# Side-chain swaps in a minibinder against a DNA cytosine methyltransferase

The starting design was an 80-residue minibinder modelled against a DNA cytosine methyltransferase from Oxalobacteraceae, possibly just one domain of the enzyme.

Target sequence: MELSQLKTVIMSQFIPTIEAIDLFCGAGGLSFGLKQAGVQVKLGIDLDPACAYPYEENTQAKFLKRNIFDVKGSELESYYSPNAIRLLAGCAPCQPFSTLANGRDTSADQKWGLLGEFARLVKELKPELVTMDEVP

Starting design: MAVIILKIPEEGGNSTISLKLKNLPALEFRAAPGRSLLIFFNPSSLSEEELEELRKESEKLRKKLSPKEKKKAEVFEEAF

Structure prediction before any mutation:
């Protein structure tokens, strides 16, 4: 199955076909970098509506205001083209999702909130690639 | 099998890595200024040939990952 899926994607590779959804997209720094790399960014998701304008301005991709805890992998699947190499991207933990930035994410296990939901979506979607943007 | 991990270093504003795998299009990833990018490949989505091409680099990188990055790798290994 996986080899067949890869062969299908490879046979369509004459046009860049890596497509990304950016979880916790913020103002679009990661999405913009992916776009410059030739990745087609389909969607950015963030709970903070203040991100919508800068995200869409920086990336020309769709923004959705959603709580990732409420998003299902099957829902994300509908945003990808059938032949795409599917990339699930995100930056977790990258912003104060309120209390997460106040020291919990610097000493805490990756089981905390947002990383766990990222992993849940990976399990549900089974993408070919995952990228995670890191803050030093 | 361990997940394949690559990391793009923060240097000179942006770092770019180009991947020329036999069975995938050329991939060029870029970290945002002042940040780094971790890339995880679903090993079930790679051919044996692609795994072999990436494994040595991934193993070298794993030795240099921070404890938090190693934990993230473990989390995604479970998820895939």
């Amino acid at each position: 199955m996986e080899l067949s899926q890869l062969k299908t994607v490879i046979m369509s590779q004459f046009i860049p076909t890596i497509e990304a959804i950016d979880l916790f997209c913020g103002a679009g720094g990661l999405s913009f970098g992916l776009k410059q790399a030739g990745v087609q960014v389909k969607l950015g998701i963030d709970l903070d509506p203040a991100c919508a304008y800068p995200y869409e301005e920086n990336t020309q991709a769709k923004f959705l205001k959603r709580n990732i805890f409420d998003v299902k992998g099957s829902e994300l699947e509908s945003y990808y083209s059938p032949n795409a190499i599917r990339l699930l991207a995100g930056c977790a933990p990258c912003q104060p999702f309120s209390t997460l930035a106040n020291g919990r994410d610097t000493s805490a296990d990756q089981k905390w909130g947002l990383l766990g939901e990222f992993a849940r979506l990976v399990k549900e979607l089974k993408p070919e690639l995952v990228t995670m943007d890191e803050v030093p | 099998m361990a997940v394949i991990i690559l990391k793009i270093p923060e240097e000179g504003g942006n770092s770019t890595i180009s991947l020329k795998l036999k069975n995938l299009p050329a991939l060029e990833f870029r970290a945002a200024p002042g940040r780094s990018l971790l890339i995880f490949f679903n090993p079930s989505s790679l051919s044996e040939e692609e795994l072999e091409e990436l494994r040595k680099e991934s193993e070298k990188l794993r030795k240099k990952l921070s404890p938090k990055e190693k934990k993230k790798a473990e989390v995604f290994e479970e998820a895939f």

The binder's fourth strand lay alongside the target, with Ser36, Leu38 and Phe40 making backbone hydrogen bonds to target Glu134, Met132 and Val130. Its second helix covered a largely hydrophobic patch around target Leu115, Phe118 and Val122. Binder Leu24, Pro25, Leu27 and Phe29 reached another surface, formed by target Ile85, Ile18 and Leu34.

Every structure here, and every gain, loss or lack of change, was estimated by computation rather than measured. Each mutant was built from and compared with the template, meaning the best design up to that point. Swaps always refer to binder residues.

## L24I

Leu24, in a binder loop, rested against target Ile85. Changing it to isoleucine was predicted to be tolerated, with no appreciable effect, and the template stayed as it was. Ile24 kept the contact, plausibly because it offered the same hydrophobic bulk in a different shape.

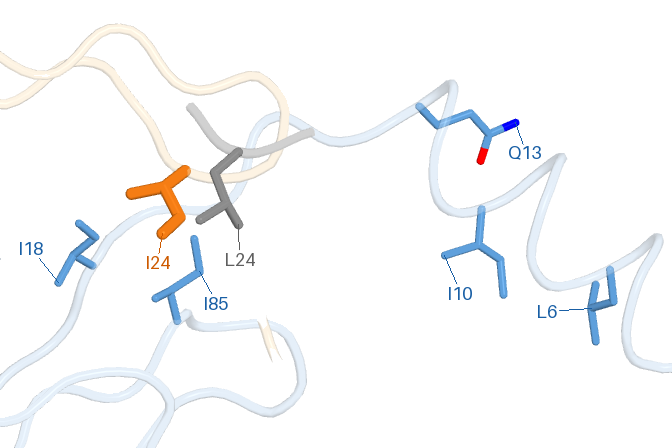
L24I near target Ile18 and Ile85, with the old side chain gray, the new one orange and target residues blue. Throughout, dashed lines are the polar contacts of just the one model drawn; the text counts only contacts that most of the models share.

## K68R

Lys68, on the binder's second helix, had no consistent partner on the target. Arginine was predicted to be neutral here and was not adopted. It found no steady contact either, so one long, positive side chain had simply replaced another.

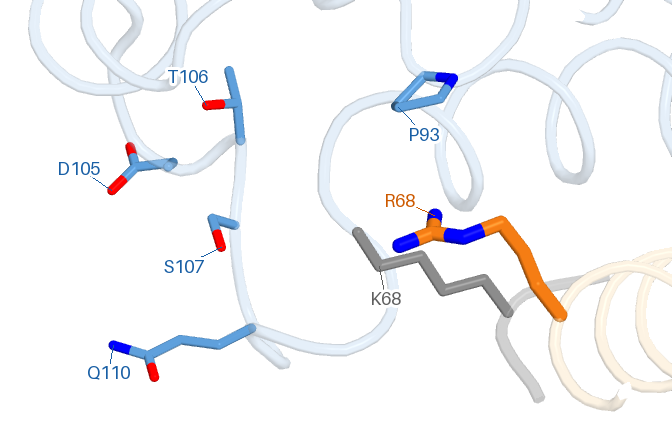
K68R with target Pro93, Asp105 and Gln110.

## L24V

This swap put valine in place of Leu24, the neighbor of target Ile85. The mutant was predicted to be severely damaging. Val24 still reached Ile85, while binder Arg35 and Leu38 lost contact with target Glu134. A shorter side chain may have filled the site less well, though the contacts did not explain so large a penalty.

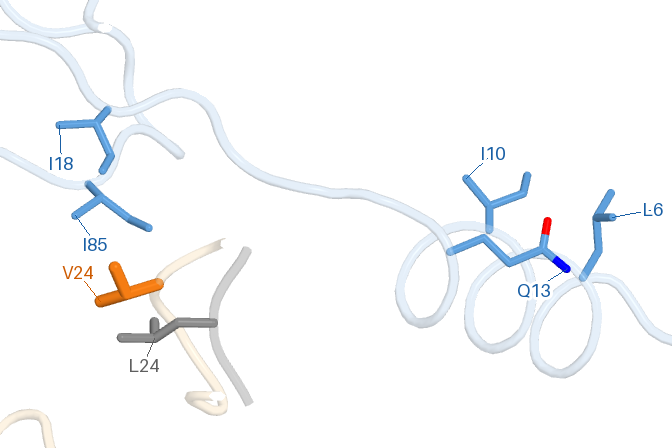
L24V beside target Ile10, Ile18 and Ile85.

## K72I and F76L

Both swaps fell on the second helix. Lys72 had touched target Leu115 and Met132 and formed a salt bridge with Glu134, while Phe76 had spread across target Leu115, Phe118, Val122, Val130 and Met132. Together the swaps were predicted to be advantageous, and this mutant became the template.

Ile72 retained only Leu115, and Leu76 sat against Phe118 and Ala119. The binder's tail also lost its hydrogen bonds to target Lys126. Compact aliphatic side chains may have seated the helix more comfortably on this greasy patch, but neither swap was tested alone.

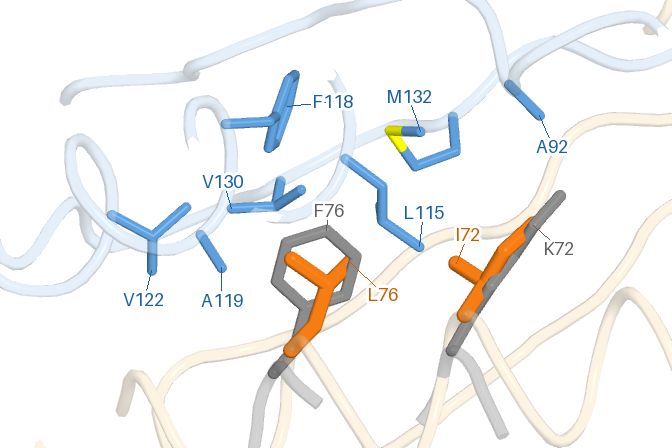
K72I and F76L facing target Leu115, Phe118, Ala119 and Met132.

## L38S and E78D

Binder Leu38 made a backbone hydrogen bond to target Met132 and had touched Glu134 in the starting design; Glu78 had no regular target contact. The pair was predicted to be damaging and was dropped. Ser38 preserved the backbone bond without touching Glu134, and Asp78 stayed unengaged. Lost bulk on the pairing strand was a plausible cause, although aspartate also suits helices less well than glutamate.

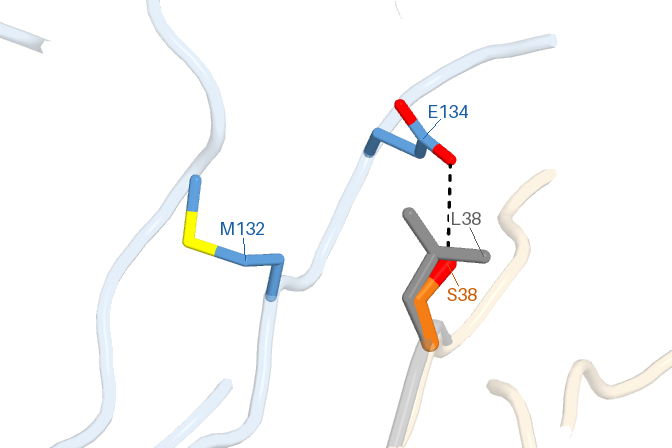
L38S next to target Met132 and Glu134.

## V75Y and L76K

On the binder's helix, Val75 leaned on target Leu115, and Leu76 on target Phe118 and Ala119. This mutant was predicted to be highly damaging. The complex could not be modelled with confidence, so no new contacts could be assigned. A charge in the hydrophobic patch, a bulky ring beside it, or both could have been responsible.

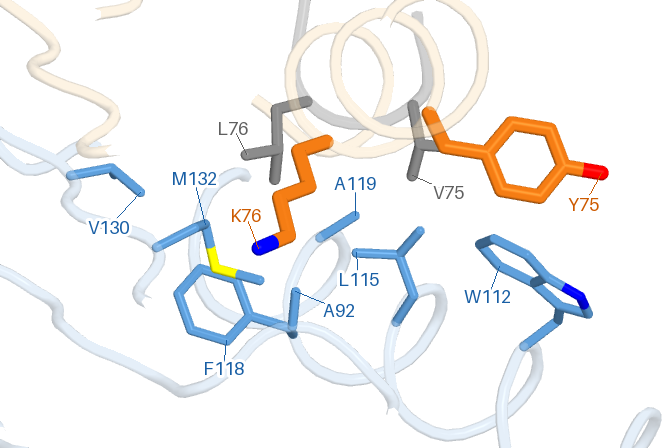
V75Y and L76K, laid onto the earlier design's pose, near target Trp112, Leu115 and Phe118.

## K68R on the K72I/F76L template

In this template, binder Lys68 donated a hydrogen bond to the backbone of target Pro93. Arginine was predicted to be tolerated, with essentially no change, and lysine stayed. Arg68 formed a salt bridge with target Glu134 but also approached the positive target Lys111, so attraction and repulsion may have cancelled.

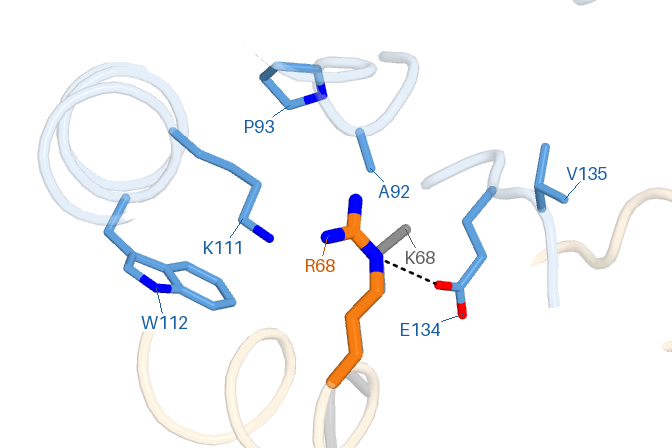
K68R among target Pro93, Lys111 and Glu134.

## F29L

Phe29, on the binder's third strand, had lain against target Leu34. Leucine was predicted to be advantageous, making this mutant the new template. Leu29 only grazed target Leu34 and Ala37, but new contacts appeared from binder Leu27 to target Ala37 and from binder Leu76 to target Met132. Binder Phe80 also regained its hydrogen bond to target Lys126. Removing the ring may have let neighboring residues settle closer.

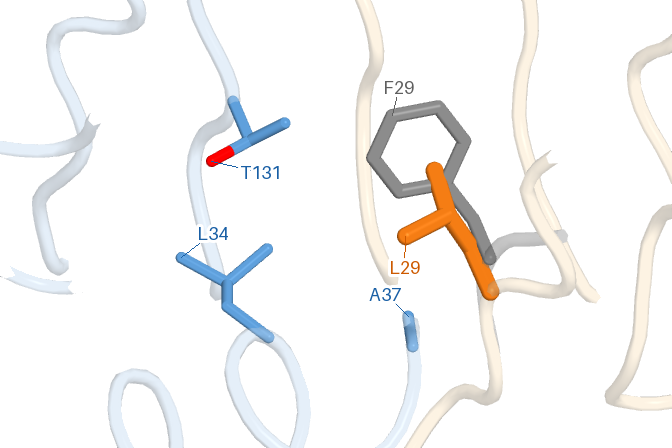
F29L near target Leu34, Ala37 and Thr131.

## L24I on the template carrying F29L

Binder Leu24 still touched target Ile85 when isoleucine was tried again. The swap was predicted to be damaging and was discarded. Ile24 reached both Ile85 and Leu129 of the target, but binder Leu27 lost its recent contact with target Ala37. Branching close to the backbone may have fitted this arrangement less well: a swap that was neutral in one template did not stay neutral in another.

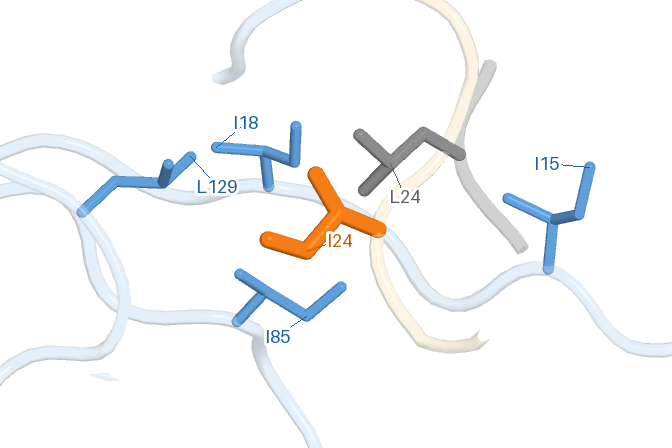
L24I with target Ile15, Ile18, Ile85 and Leu129.

## S36Y

Binder Ser36 lay against target Glu134 and shared a backbone hydrogen bond with it. Tyrosine brought a large predicted loss, marking the swap as strongly damaging. Tyr36 kept both interactions, while binder Arg35 lost touch with Glu134 and Phe80 lost its bond to target Lys126. The ring may have crowded the end of the strand, though the contacts gave no clear explanation.

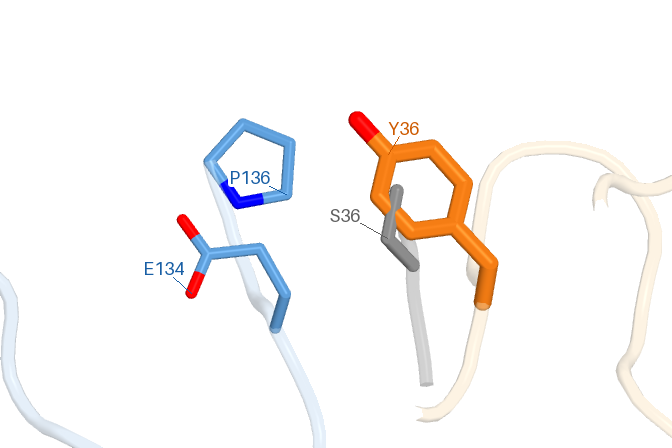
S36Y beside target Glu134 and Pro136.

## L29E and F40M

Binder Leu29 brushed target Leu34 and Ala37, while Phe40 both touched target Val130 and bonded to its backbone. The combination was predicted to be severely damaging. Glu29 made no lasting contact, Met40 kept only the backbone bond, and binder Leu27 came away from target Ile18. Either a charge beside a nonpolar surface or the loss of the ring on Val130 could have accounted for this.

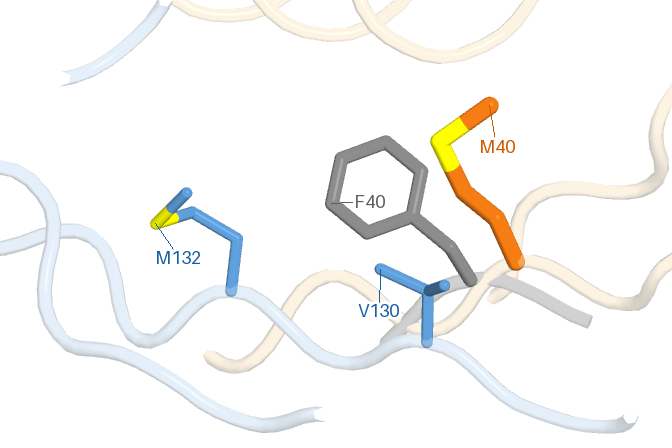
F40M alongside target Val130 and Met132.

## R35V

Arg35, in the loop before the binder's fourth strand, ran along target Asp133, Glu134 and Val135, forming a salt bridge with Asp133. Valine was predicted to be damaging, so arginine remained. Val35 touched only Asp133, and binder Ser36 lay less closely against target Glu134. A short, branched, nonpolar side chain probably lacked the reach or flexibility to follow this stretch of the target.

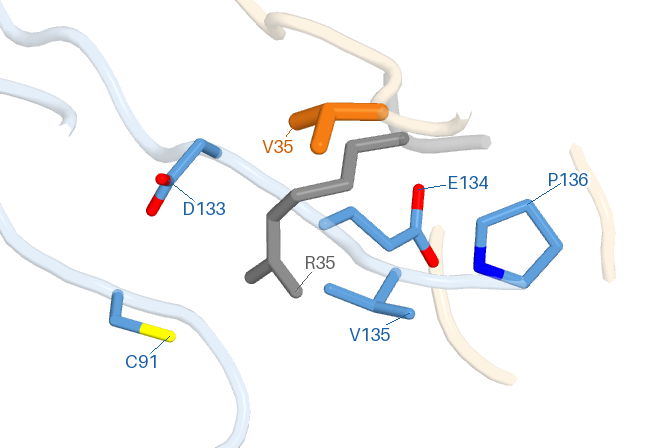
R35V near target Asp133, Glu134 and Val135.

## L38V

By this stage, binder Leu38's steady interaction was its backbone bond to target Met132. Valine was predicted to be very damaging. The bond survived, but distant contacts disappeared, including those from binder Pro25 to target Ile15 and from binder Leu27 to target Ala37. Like the mutant containing Ser38, this suggested that leucine's bulk helped to position the binder.

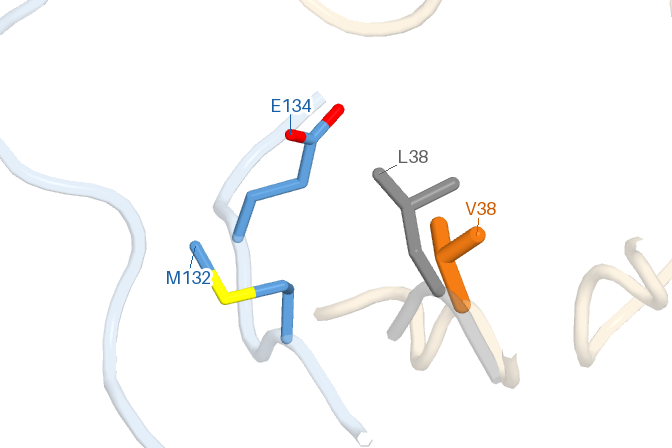
L38V with target Met132 and Glu134.

## S45V

Ser45 sat in the loop after the binder's fourth strand, touching target Glu128. The prediction for valine was advantageous, and the mutant took over as the template. Val45 kept the same partner, while binder Leu76 lost target Met132 and Phe80 lost its bond to target Lys126. Valine may have covered the aliphatic stem of Glu128 better, but the contacts alone did not account for the gain.

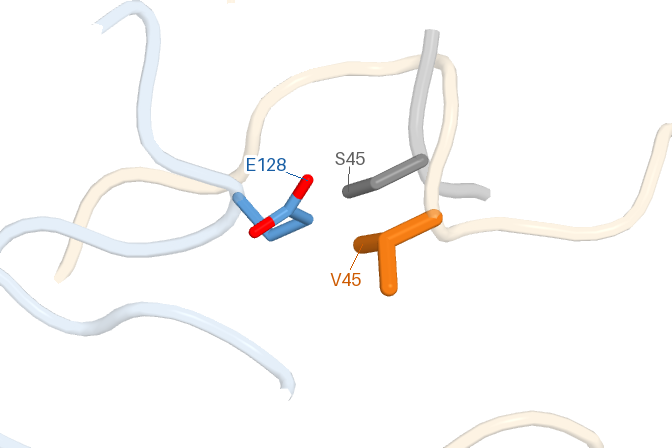
S45V against target Glu128.

## E28K and L37M

Binder Glu28 only skimmed target Ala37, and binder Leu37 rested on target Asp133. The two swaps were predicted to be tolerated, making no real difference, and were not carried forward. Lys28 remained marginal to the interface, and Met37 shifted to target Thr131. Each replacement preserved the general character of its position, one long and charged, the other hydrophobic.

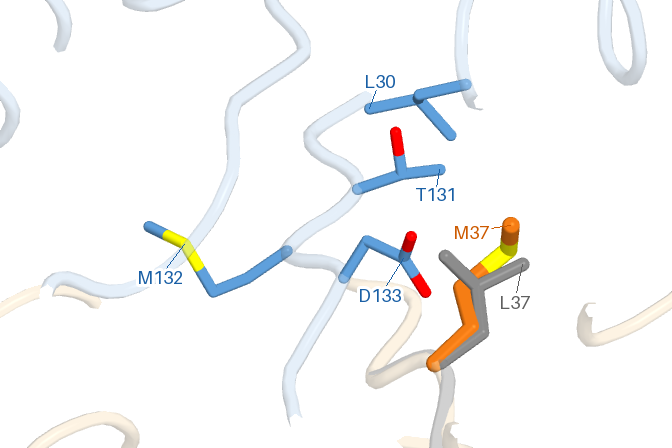
L37M near target Leu30, Thr131 and Asp133.

## E28V

Here binder Glu28, with its faint contact to target Ala37, was changed alone. Valine was predicted to be damaging. It made the same faint contact, but binder Lys68 lost a salt bridge with target Glu134. Nothing at position 28 itself explained the result, although this peripheral site may have preferred a polar side chain.

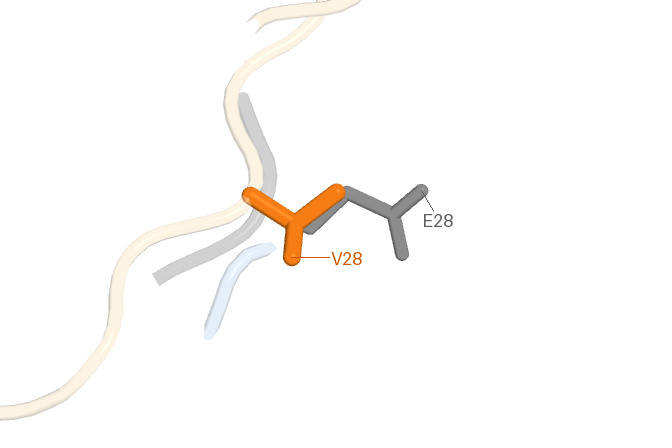
E28V, with no target residue close enough to be drawn.

## I72Y and F80D

Binder Ile72 touched target Leu115, and the terminal Phe80 covered target Val122 and Val130. This mutant was predicted to be heavily damaging. Tyr72 reached widely, to target Ala92, Leu115, Met132 and Glu134, whereas Asp80 merely grazed target Lys126. Binder Leu76 also left target Ala119. Losing the terminal hydrophobic anchor was a likely cause, but tyrosine might equally have displaced the helix.

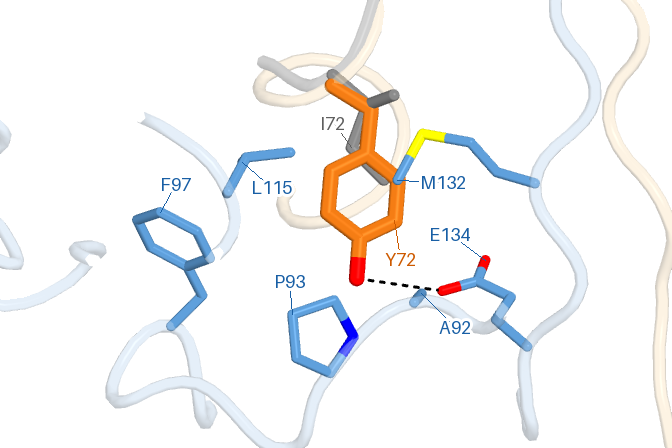
I72Y among target Ala92, Leu115, Met132 and Glu134.

## L37D

Binder Leu37 lay against target Asp133. Putting aspartate there was predicted to be damaging, and the template was unchanged. Asp37 still touched Asp133, now bringing negative charges together. Repulsion, along with aspartate's poor fit to strands, would explain why this mutant suffered when the one containing Met37 had not.

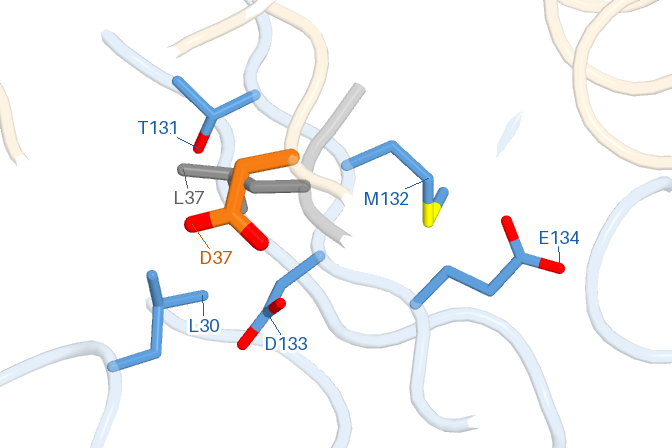
L37D next to target Thr131, Asp133 and Glu134.

## R35E

This swap reversed the charge of binder Arg35, which spanned target Asp133 to Val135 and formed a salt bridge with Asp133. It was predicted to be tolerated, with no clear change, and was not adopted. Glu35 touched target Val135 and sat near the like-charged Asp133. The salt bridge therefore seemed dispensable; set beside Val35, the result pointed to length or polarity rather than positive charge.

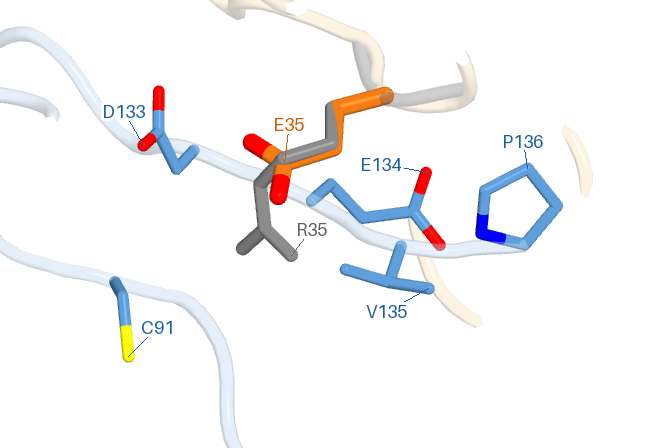
R35E near target Asp133, Val135 and Pro136.

## What the predictions favored on this target

The best design carried F29L, S45V, K72I and F76L. It was predicted to be far better than the starting design, with a confidently modelled interface.

Final design: MAVIILKIPEEGGNSTISLKLKNLPALELRAAPGRSLLIFFNPSVLSEEELEELRKESEKLRKKLSPKEKKIAEVLEEAF

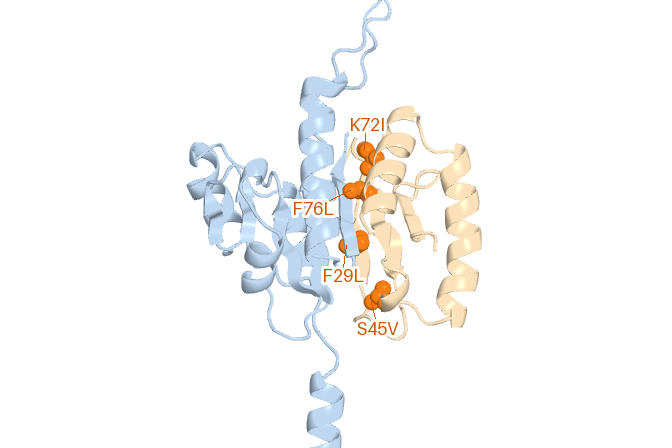
The final complex, with the target pale blue, the binder pale orange and side chains that differ from the start as orange spheres.

The predictions favored a binder strand paired with target residues 128 to 134, through the backbones of binder Ser36, Leu38, Phe40 and Asn42. Side chains mattered even when those bonds persisted: small serine was preferred at 36, leucine at 38 and an uncharged, hydrophobic residue at 37. Phenylalanine at 40 was supported only by a paired swap. At the strand's ends, a long polar residue of either charge suited 35, and valine suited 45.

On the target's patch around Leu115, Phe118 and Val122, the models favored aliphatic residues at binder positions 72, 75 and 76, with phenylalanine at 80, although all this evidence came from paired swaps. Leucine was preferred at 24, against target Ile85, and at 29, near target Leu34. Position 68 accepted lysine or arginine.

The predictions argued against valine at 24, 28, 35 or 38, tyrosine at 36, aspartate at 37, and mutants that put charges on the hydrophobic surfaces. Extra contacts or salt bridges were no guarantee of stronger predicted binding; side chains of fitting size and shape appeared to matter more.